Designing a nanobody against a Clostridium DUF4280 protein

The site on this Clostridium DUF4280 domain-containing protein is built from loops that mix oily side chains with acidic and basic ones. A binder must cover the nonpolar surface while compensating any polar group it takes out of water. All structures and binding effects described here come from computational prediction, with none measured at the bench.

Target sequence: MAMTYVVDGAKIKCSKAIGESTLKKSDEWNLELHDKKMLTVADNKPDENVVPFKMCTSSKNPKVKESGNNQAPCKPVILKKWAKGKTDVYLKGELALNSECILSCMYGGIIKIIDDGQSE

Starting nanobody: EVQLVESGGGLVEAGGSLRLSCVASGLTSSIELMAWFRQVPGQEREFVSHIHWKTGDTYYADSVKGRFTISRDNAKNAMYLQMNELKPDDTAVYYCAATEFISSRSTRGRVTTFWGQGTQVTVSS

Backbone model:
Amino acid sequence: MAMTYVVDGAKIKCSKAIGESTLKKSDEWNLELHDKKMLTVADNKPDENVVPFKMCTSSKNPKVKESGNNQAPCKPVILKKWAKGKTDVYLKGELALNSECILSCMYGGIIKIIDDGQSE
Amino acid sequence: EVQLVESGGGLVEAGGSLRLSCVASGLTSSIELMAWFRQVPGQEREFVSHIHWKTGDTYYADSVKGRFTISRDNAKNAMYLQMNELKPDDTAVYYCAATEFISSRSTRGRVTTFWGQGTQVTVSS
Repeated sequence: MAMTYVVDGAKIKCSKAIGESTLKKSDEWNLELHDKKMLTVADNKPDENVVPFKMCTSSKNPKVKESGNNQAPCKPVILKKWAKGKTDVYLKGELALNSECILSCMYGGIIKIIDDGQSE
Repeated sequence: EVQLVESGGGLVEAGGSLRLSCVASGLTSSIELMAWFRQVPGQEREFVSHIHWKTGDTYYADSVKGRFTISRDNAKNAMYLQMNELKPDDTAVYYCAATEFISSRSTRGRVTTFWGQGTQVTVSS
């Protein structure tokens, strides 16, 4: 089993969402692989790091219950860092994000990395 | 392989200063980051500071900003940590770390951290 490090432009999927989305990293970051910025387990902020998915389908999301067709725009609620996949690699004091890490949304979605962003 | 040797630790009274050194040897051409971490027995390692080797850019943990200064000497492959205004809470084993980034067109990037054996810093009140 080979873990890989995750960079800007990685693709993600949520167990409670329709479609794929991406991760992004701010312009002030100079720790790169293949000229793409590496992420850390602290890069868990909606919009800033985690581009919202197209639609949420979780019954724990009140907007989904209100929608009339069991889906609503994704507005993730994320309170914890990425988990799993720990290594000894630190970037400015945070563990580097790797392909085995997962992120939990408070509406019950589990977000997984499906492409580490290093392809090209 | 990269080898790291720390020195400069010791016993100092609160408010005093120490200067830690870390000398890197071996295959150092791919080192992107040099860093200081510290660890108190029974606790996880705590990030202190790092320097981006190519640009000289520095970054500090909030707990040490304004008191500690990281610097480098590229000719000696050495990194330093000047620690001023030391507090009893700064007591720990301080580790030098070097992080190597290796990328090629045909492979995923590899990132490897090498660690020194540590140097004890003790701050008495």

Numbering runs sequentially along each chain and follows no antibody scheme. Residues belong to the nanobody unless marked as the target's. Each mutant is built from and compared with the template, the best design so far.

1. Y59F, T99Y and R108S alter the binding loops CDR2 and CDR3. Tyr59 rests on target Lys92, Thr99 has no steady partner, and Arg108 touches target Thr4 and Gln118 while forming a salt bridge with target Asp116. The result is a predicted gain, and the mutant becomes the template. Phe59 keeps its contact, and Ser108 hydrogen-bonds to target Asp116. Tyr99 meets target Val89 and hydrogen-bonds to the target backbone at Asp88 and Tyr90, while Thr113 and Trp115 gain bonds to target Asp88. This network plausibly explains the gain, though no substitution is isolated.

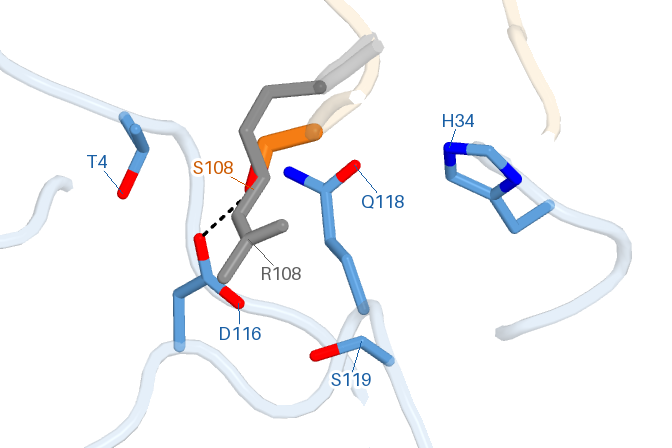
R108S near target Thr4, Asp116 and Gln118, with the old side chain gray, the new one orange and target residues blue. Here and below, any dashes link polar atoms that lie close in one sampled model; the text follows the consensus of the predictions, so the two can differ.

2. L33M, F101I, I102K and G109S come together. Leu33 in CDR1 touches target Leu31, and Phe101 covers target Leu31, Leu33 and Met38. Ile102 grazes target Leu33, and the Gly109 backbone bonds to target His34 and Gln118. The mutant ranks far worse. It cannot be placed reliably on the target, so lost aromatic coverage and crowding at position 109 are only possible explanations.

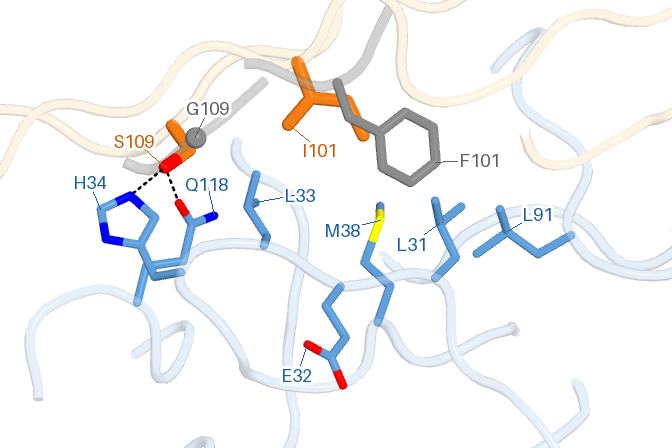
G109S and F101I beside target Leu31, Leu33, His34, Met38 and Gln118.

3. S106G removes a CDR3 side chain with no lasting target contact. This mutant ranks better and becomes the template. The Gly106 backbone hydrogen-bonds to target Glu120, while Ser104 loses its backbone bond to target His34. Glycine's flexibility may let the loop turn more favorably.

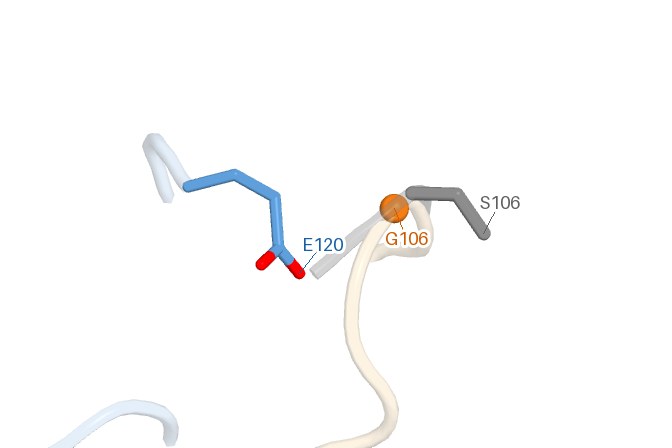
S106G beside target Glu120.

4. F59Y, Y99K, G106S and S108R restore three starting residues and put lysine at 99. The outgoing residues contact, respectively, target Lys92, Asp88 through Tyr90, Glu120 and Thr4. A large predicted loss follows. Arg108 regains its salt bridge, but Lys99 keeps only one of tyrosine's two backbone bonds, Ser106 misses target Glu120, and Thr113 leaves target Asp88. These losses seem to outweigh the recovered charge pair.

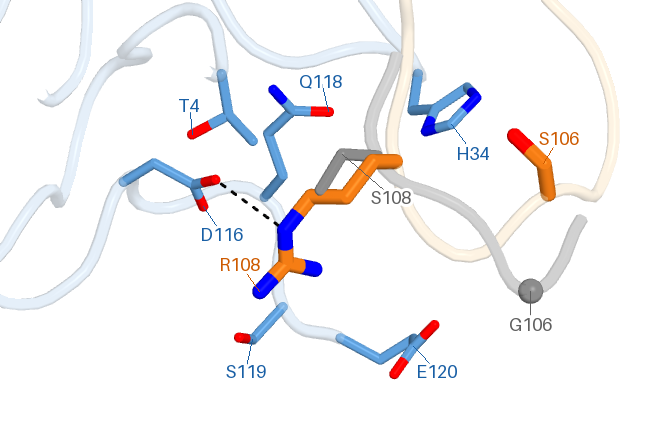
S108R and G106S near target Thr4, Asp116, Gln118 and Glu120.

5. Y99V, F101Q, S103L and R110V all fall in CDR3. Tyr99 bonds to the target backbone, Phe101 covers the target's leucine and methionine patch, Ser103 bonds to the backbone of target His34, and Arg110 brushes target Tyr5 and Leu33. The predicted loss is large. No dependable binding arrangement emerges; polar glutamine may suit the oily patch poorly, but the four effects cannot be separated.

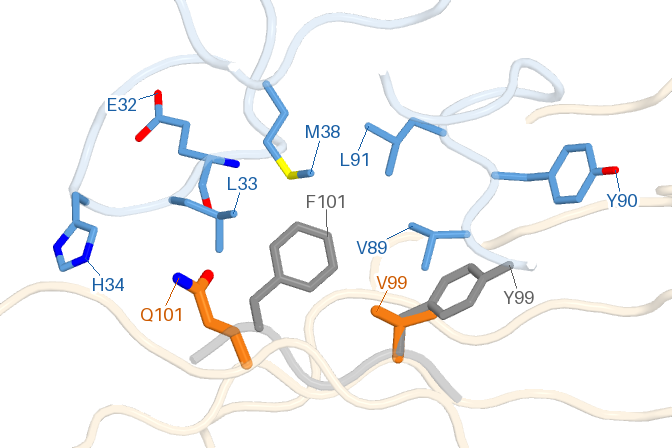
F101Q and Y99V overlaid on the template's pose, near target Leu33, Met38, Val89 and Tyr90.

6. L33A shortens the CDR1 side chain lying against target Leu31. The mutant ranks far worse. Ala33 makes no steady contact, suggesting that this position needs enough hydrocarbon to reach the target leucine.

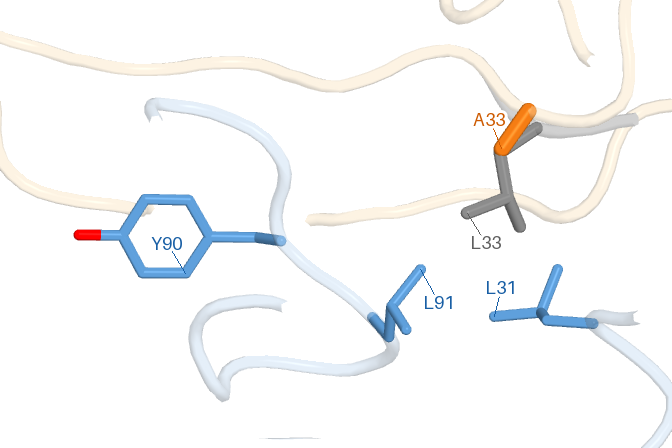
L33A with target Leu31, Tyr90 and Leu91.

7. H52N, S108R and T112N replace His52, which skims target Asn30 and Leu31, Ser108, which touches target Thr4, and Thr112, which has no stable partner. The ranking is essentially unchanged, and the template stays. Arg108 recovers the salt bridge to target Asp116 and Phe59 reaches target Gly93, yet the added contacts bring no net predicted benefit.

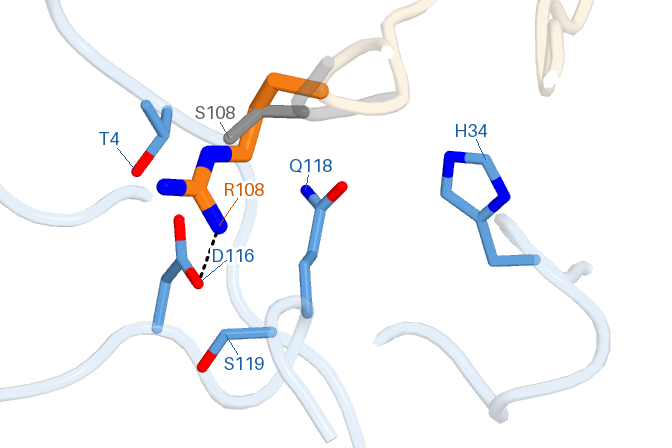
S108R near target Thr4, Asp116 and Gln118.

8. H52N alone changes the CDR2 histidine bordering target Asn30 and Leu31. It ranks level with the template and is not retained. Asn52 makes the same glancing contacts, so the histidine ring appears dispensable.

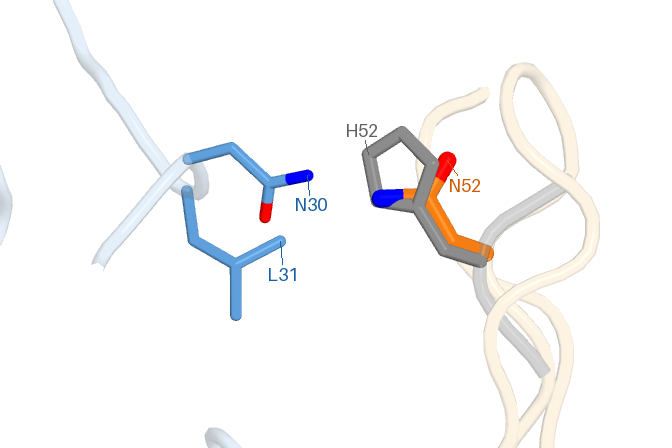
H52N beside target Asn30 and Leu31.

9. F59V, S104G, T107I and V111M span CDR2 and CDR3. Phe59 rests on target Lys92, Ser104 grazes target His34, and the Thr107 backbone bonds to that histidine. Val111 nestles among target Tyr5, Leu33, Met38 and Val89. The outcome is a large predicted loss. The mutant's placement is uncertain; methionine might overfill valine's niche, but the other substitutions could also be responsible.

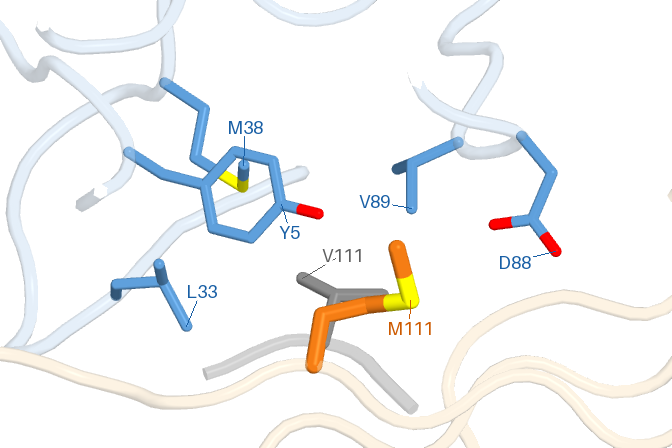
V111M overlaid on the template's pose, among target Tyr5, Leu33, Met38 and Val89.

10. F59Y, Y99T and S103L change residues contacting, respectively, target Lys92, Asp88 through Tyr90, and His34. This combination ranks far worse. Tyr59 keeps its partner, but Thr99 only brushes target Val89, and Leu103 lies against target Leu33 and His34 without serine's hydrogen bond. Leu33, Phe101 and Val111 of the nanobody each lose a contact, suggesting that removing polar anchors loosens the nonpolar packing too.

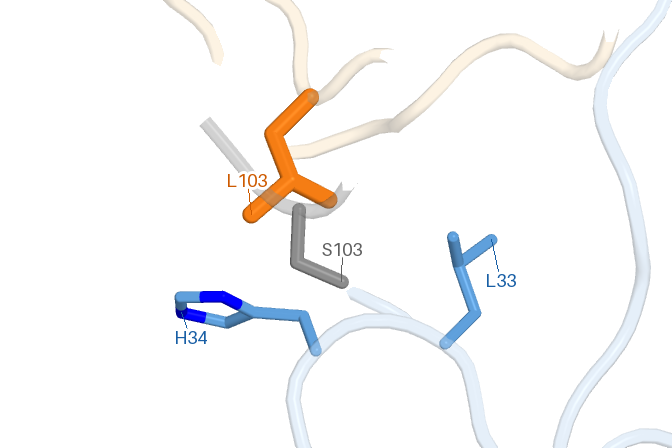
S103L beside target Leu33 and His34.

11. E32V, L33I, H52N and S108R involve all three binding loops. Glu32 has no steady partner, Leu33 meets target Leu31, His52 skims target Asn30 and Leu31, and Ser108 touches target Thr4. A predicted gain makes this the template. Ile33 holds target Leu31, Val32 grazes it, and Arg108 restores its salt bridge. Tyr99 also settles against target Tyr90, and Arg110 against target Tyr5. Because mutant 7 contains H52N and S108R without benefit, the more hydrophobic CDR1 pair is a plausible contributor, though it is not tested alone.

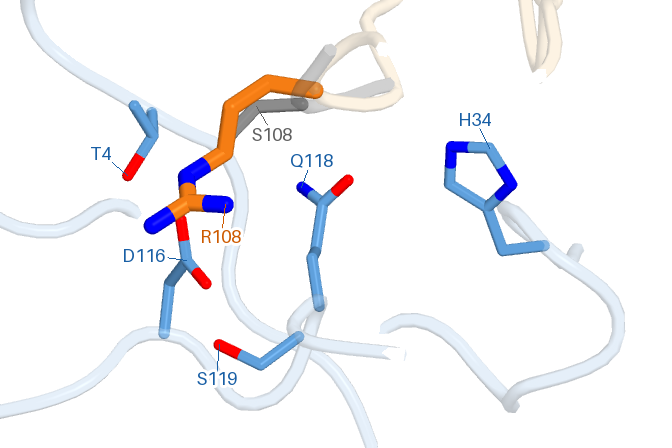
S108R with target Thr4, His34, Asp116 and Gln118.

12. I33V, T55G, G109D and T113G are combined. Ile33 contacts target Leu31, Thr55 brushes target Asn30, the Gly109 backbone bonds to target His34 and Gln118, and Thr113 bonds to target Asp88. The mutant ranks far worse. With no trustworthy model of the complex, the cause stays open, although aspartate may fit poorly where glycine approaches the target closely.

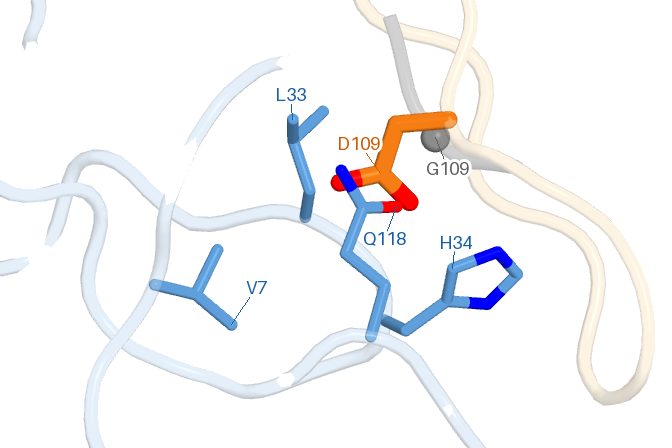
G109D overlaid on the template's pose, near target Leu33, His34 and Gln118.

13. T107S, G109L and R110Y alter a CDR3 stretch where the Thr107 and Gly109 backbones bond to target His34 and Arg110 leans on target Tyr5. A large predicted loss results. Ser107 bonds to target Lys36 instead, Leu109 meets target Met38, and Tyr110 has no steady partner. Positions 103, 107 and 109 all lose their bonds to target His34, perhaps because a side chain at 109 displaces the loop.

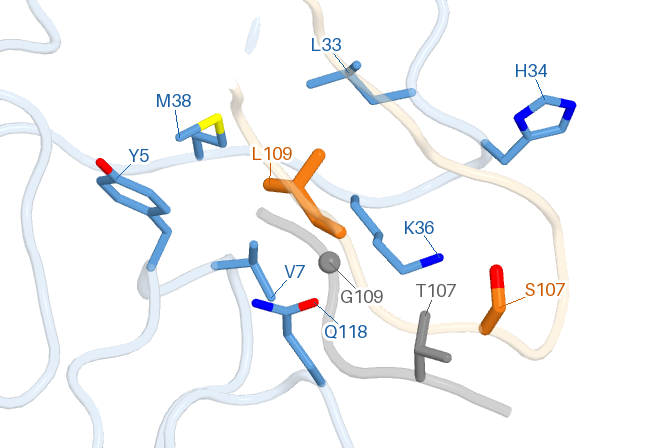
G109L and T107S near target His34, Lys36, Met38 and Gln118.

14. F59Y, Y99L and R110Y replace Phe59 on target Lys92 and Gly93, Tyr99 on target Asp88 through Tyr90, and Arg110 on target Tyr5. The mutant ranks worse. Tyr59 still touches target Lys92 and Tyr110 meets target Tyr5, but Leu99 only grazes target Val89 and Tyr90. Thr113 and Trp115 lose their bonds to target Asp88, so a weakened polar network is a likely cause.

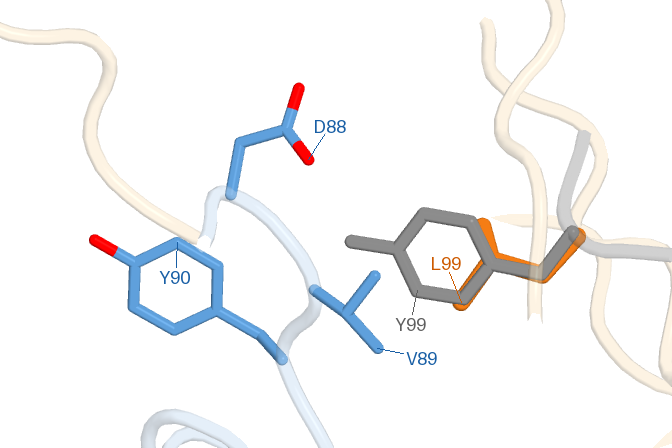
Y99L beside target Asp88, Val89 and Tyr90.

15. Y99V alone replaces the tyrosine that lies on target Val89 and Tyr90 and bonds twice to the target backbone. The result is a predicted loss. Val99 has no steady contact, and the salt bridge from Glu44 to target Lys86 disappears. Despite some new packing elsewhere, tyrosine's reach and hydroxyl appear to matter.

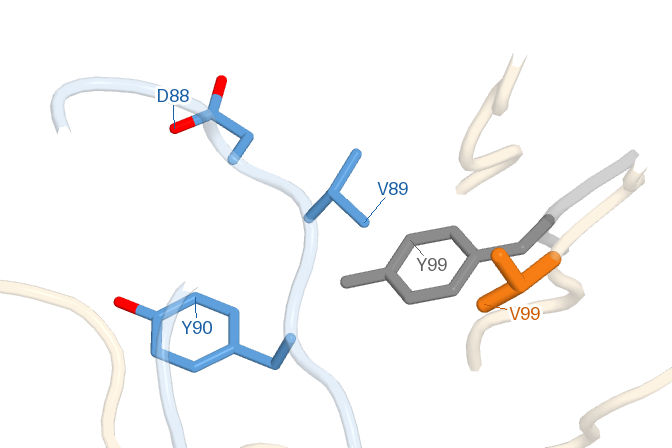
Y99V beside target Asp88, Val89 and Tyr90.

The best design is mutant 11, which ranks far better than the start in predicted binding. It carries E32V, L33I, H52N, Y59F, T99Y and S106G, with position 108 back to arginine.

Final nanobody: EVQLVESGGGLVEAGGSLRLSCVASGLTSSIVIMAWFRQVPGQEREFVSHINWKTGDTFYADSVKGRFTISRDNAKNAMYLQMNELKPDDTAVYYCAAYEFISSRGTRGRVTTFWGQGTQVTVSS

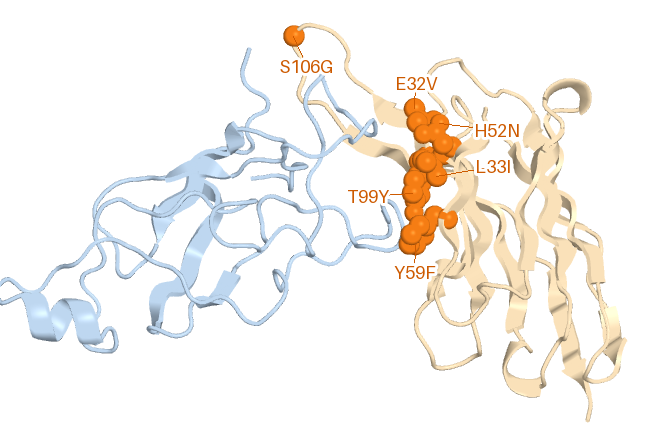
The final complex, with the target pale blue, the nanobody pale orange and side chains that differ from the start as orange spheres.

The predictions favor a nonpolar core ringed by hydrogen bonds. In that core, isoleucine or leucine at 33 reaches target Leu31, Phe101 covers target Leu31, Leu33 and Met38, and Val111 fits among target Tyr5, Met38 and Val89. Phe37, Phe47, His50 and Phe59 line the target stretch from Tyr90 to Gly93. The favored polar anchors are Tyr99 on the target backbone, Thr113 and Trp115 on target Asp88, and Ser103 with the backbones of Thr107 and Gly109 on target His34. Glycine is preferred at 106, whereas the Arg108 salt bridge appears optional.

The predictions most directly disfavor alanine at 33 and valine at 99. Replacing Phe101, Ser103, Gly109 or Val111 also looks risky, although that evidence comes only from mutants with several substitutions.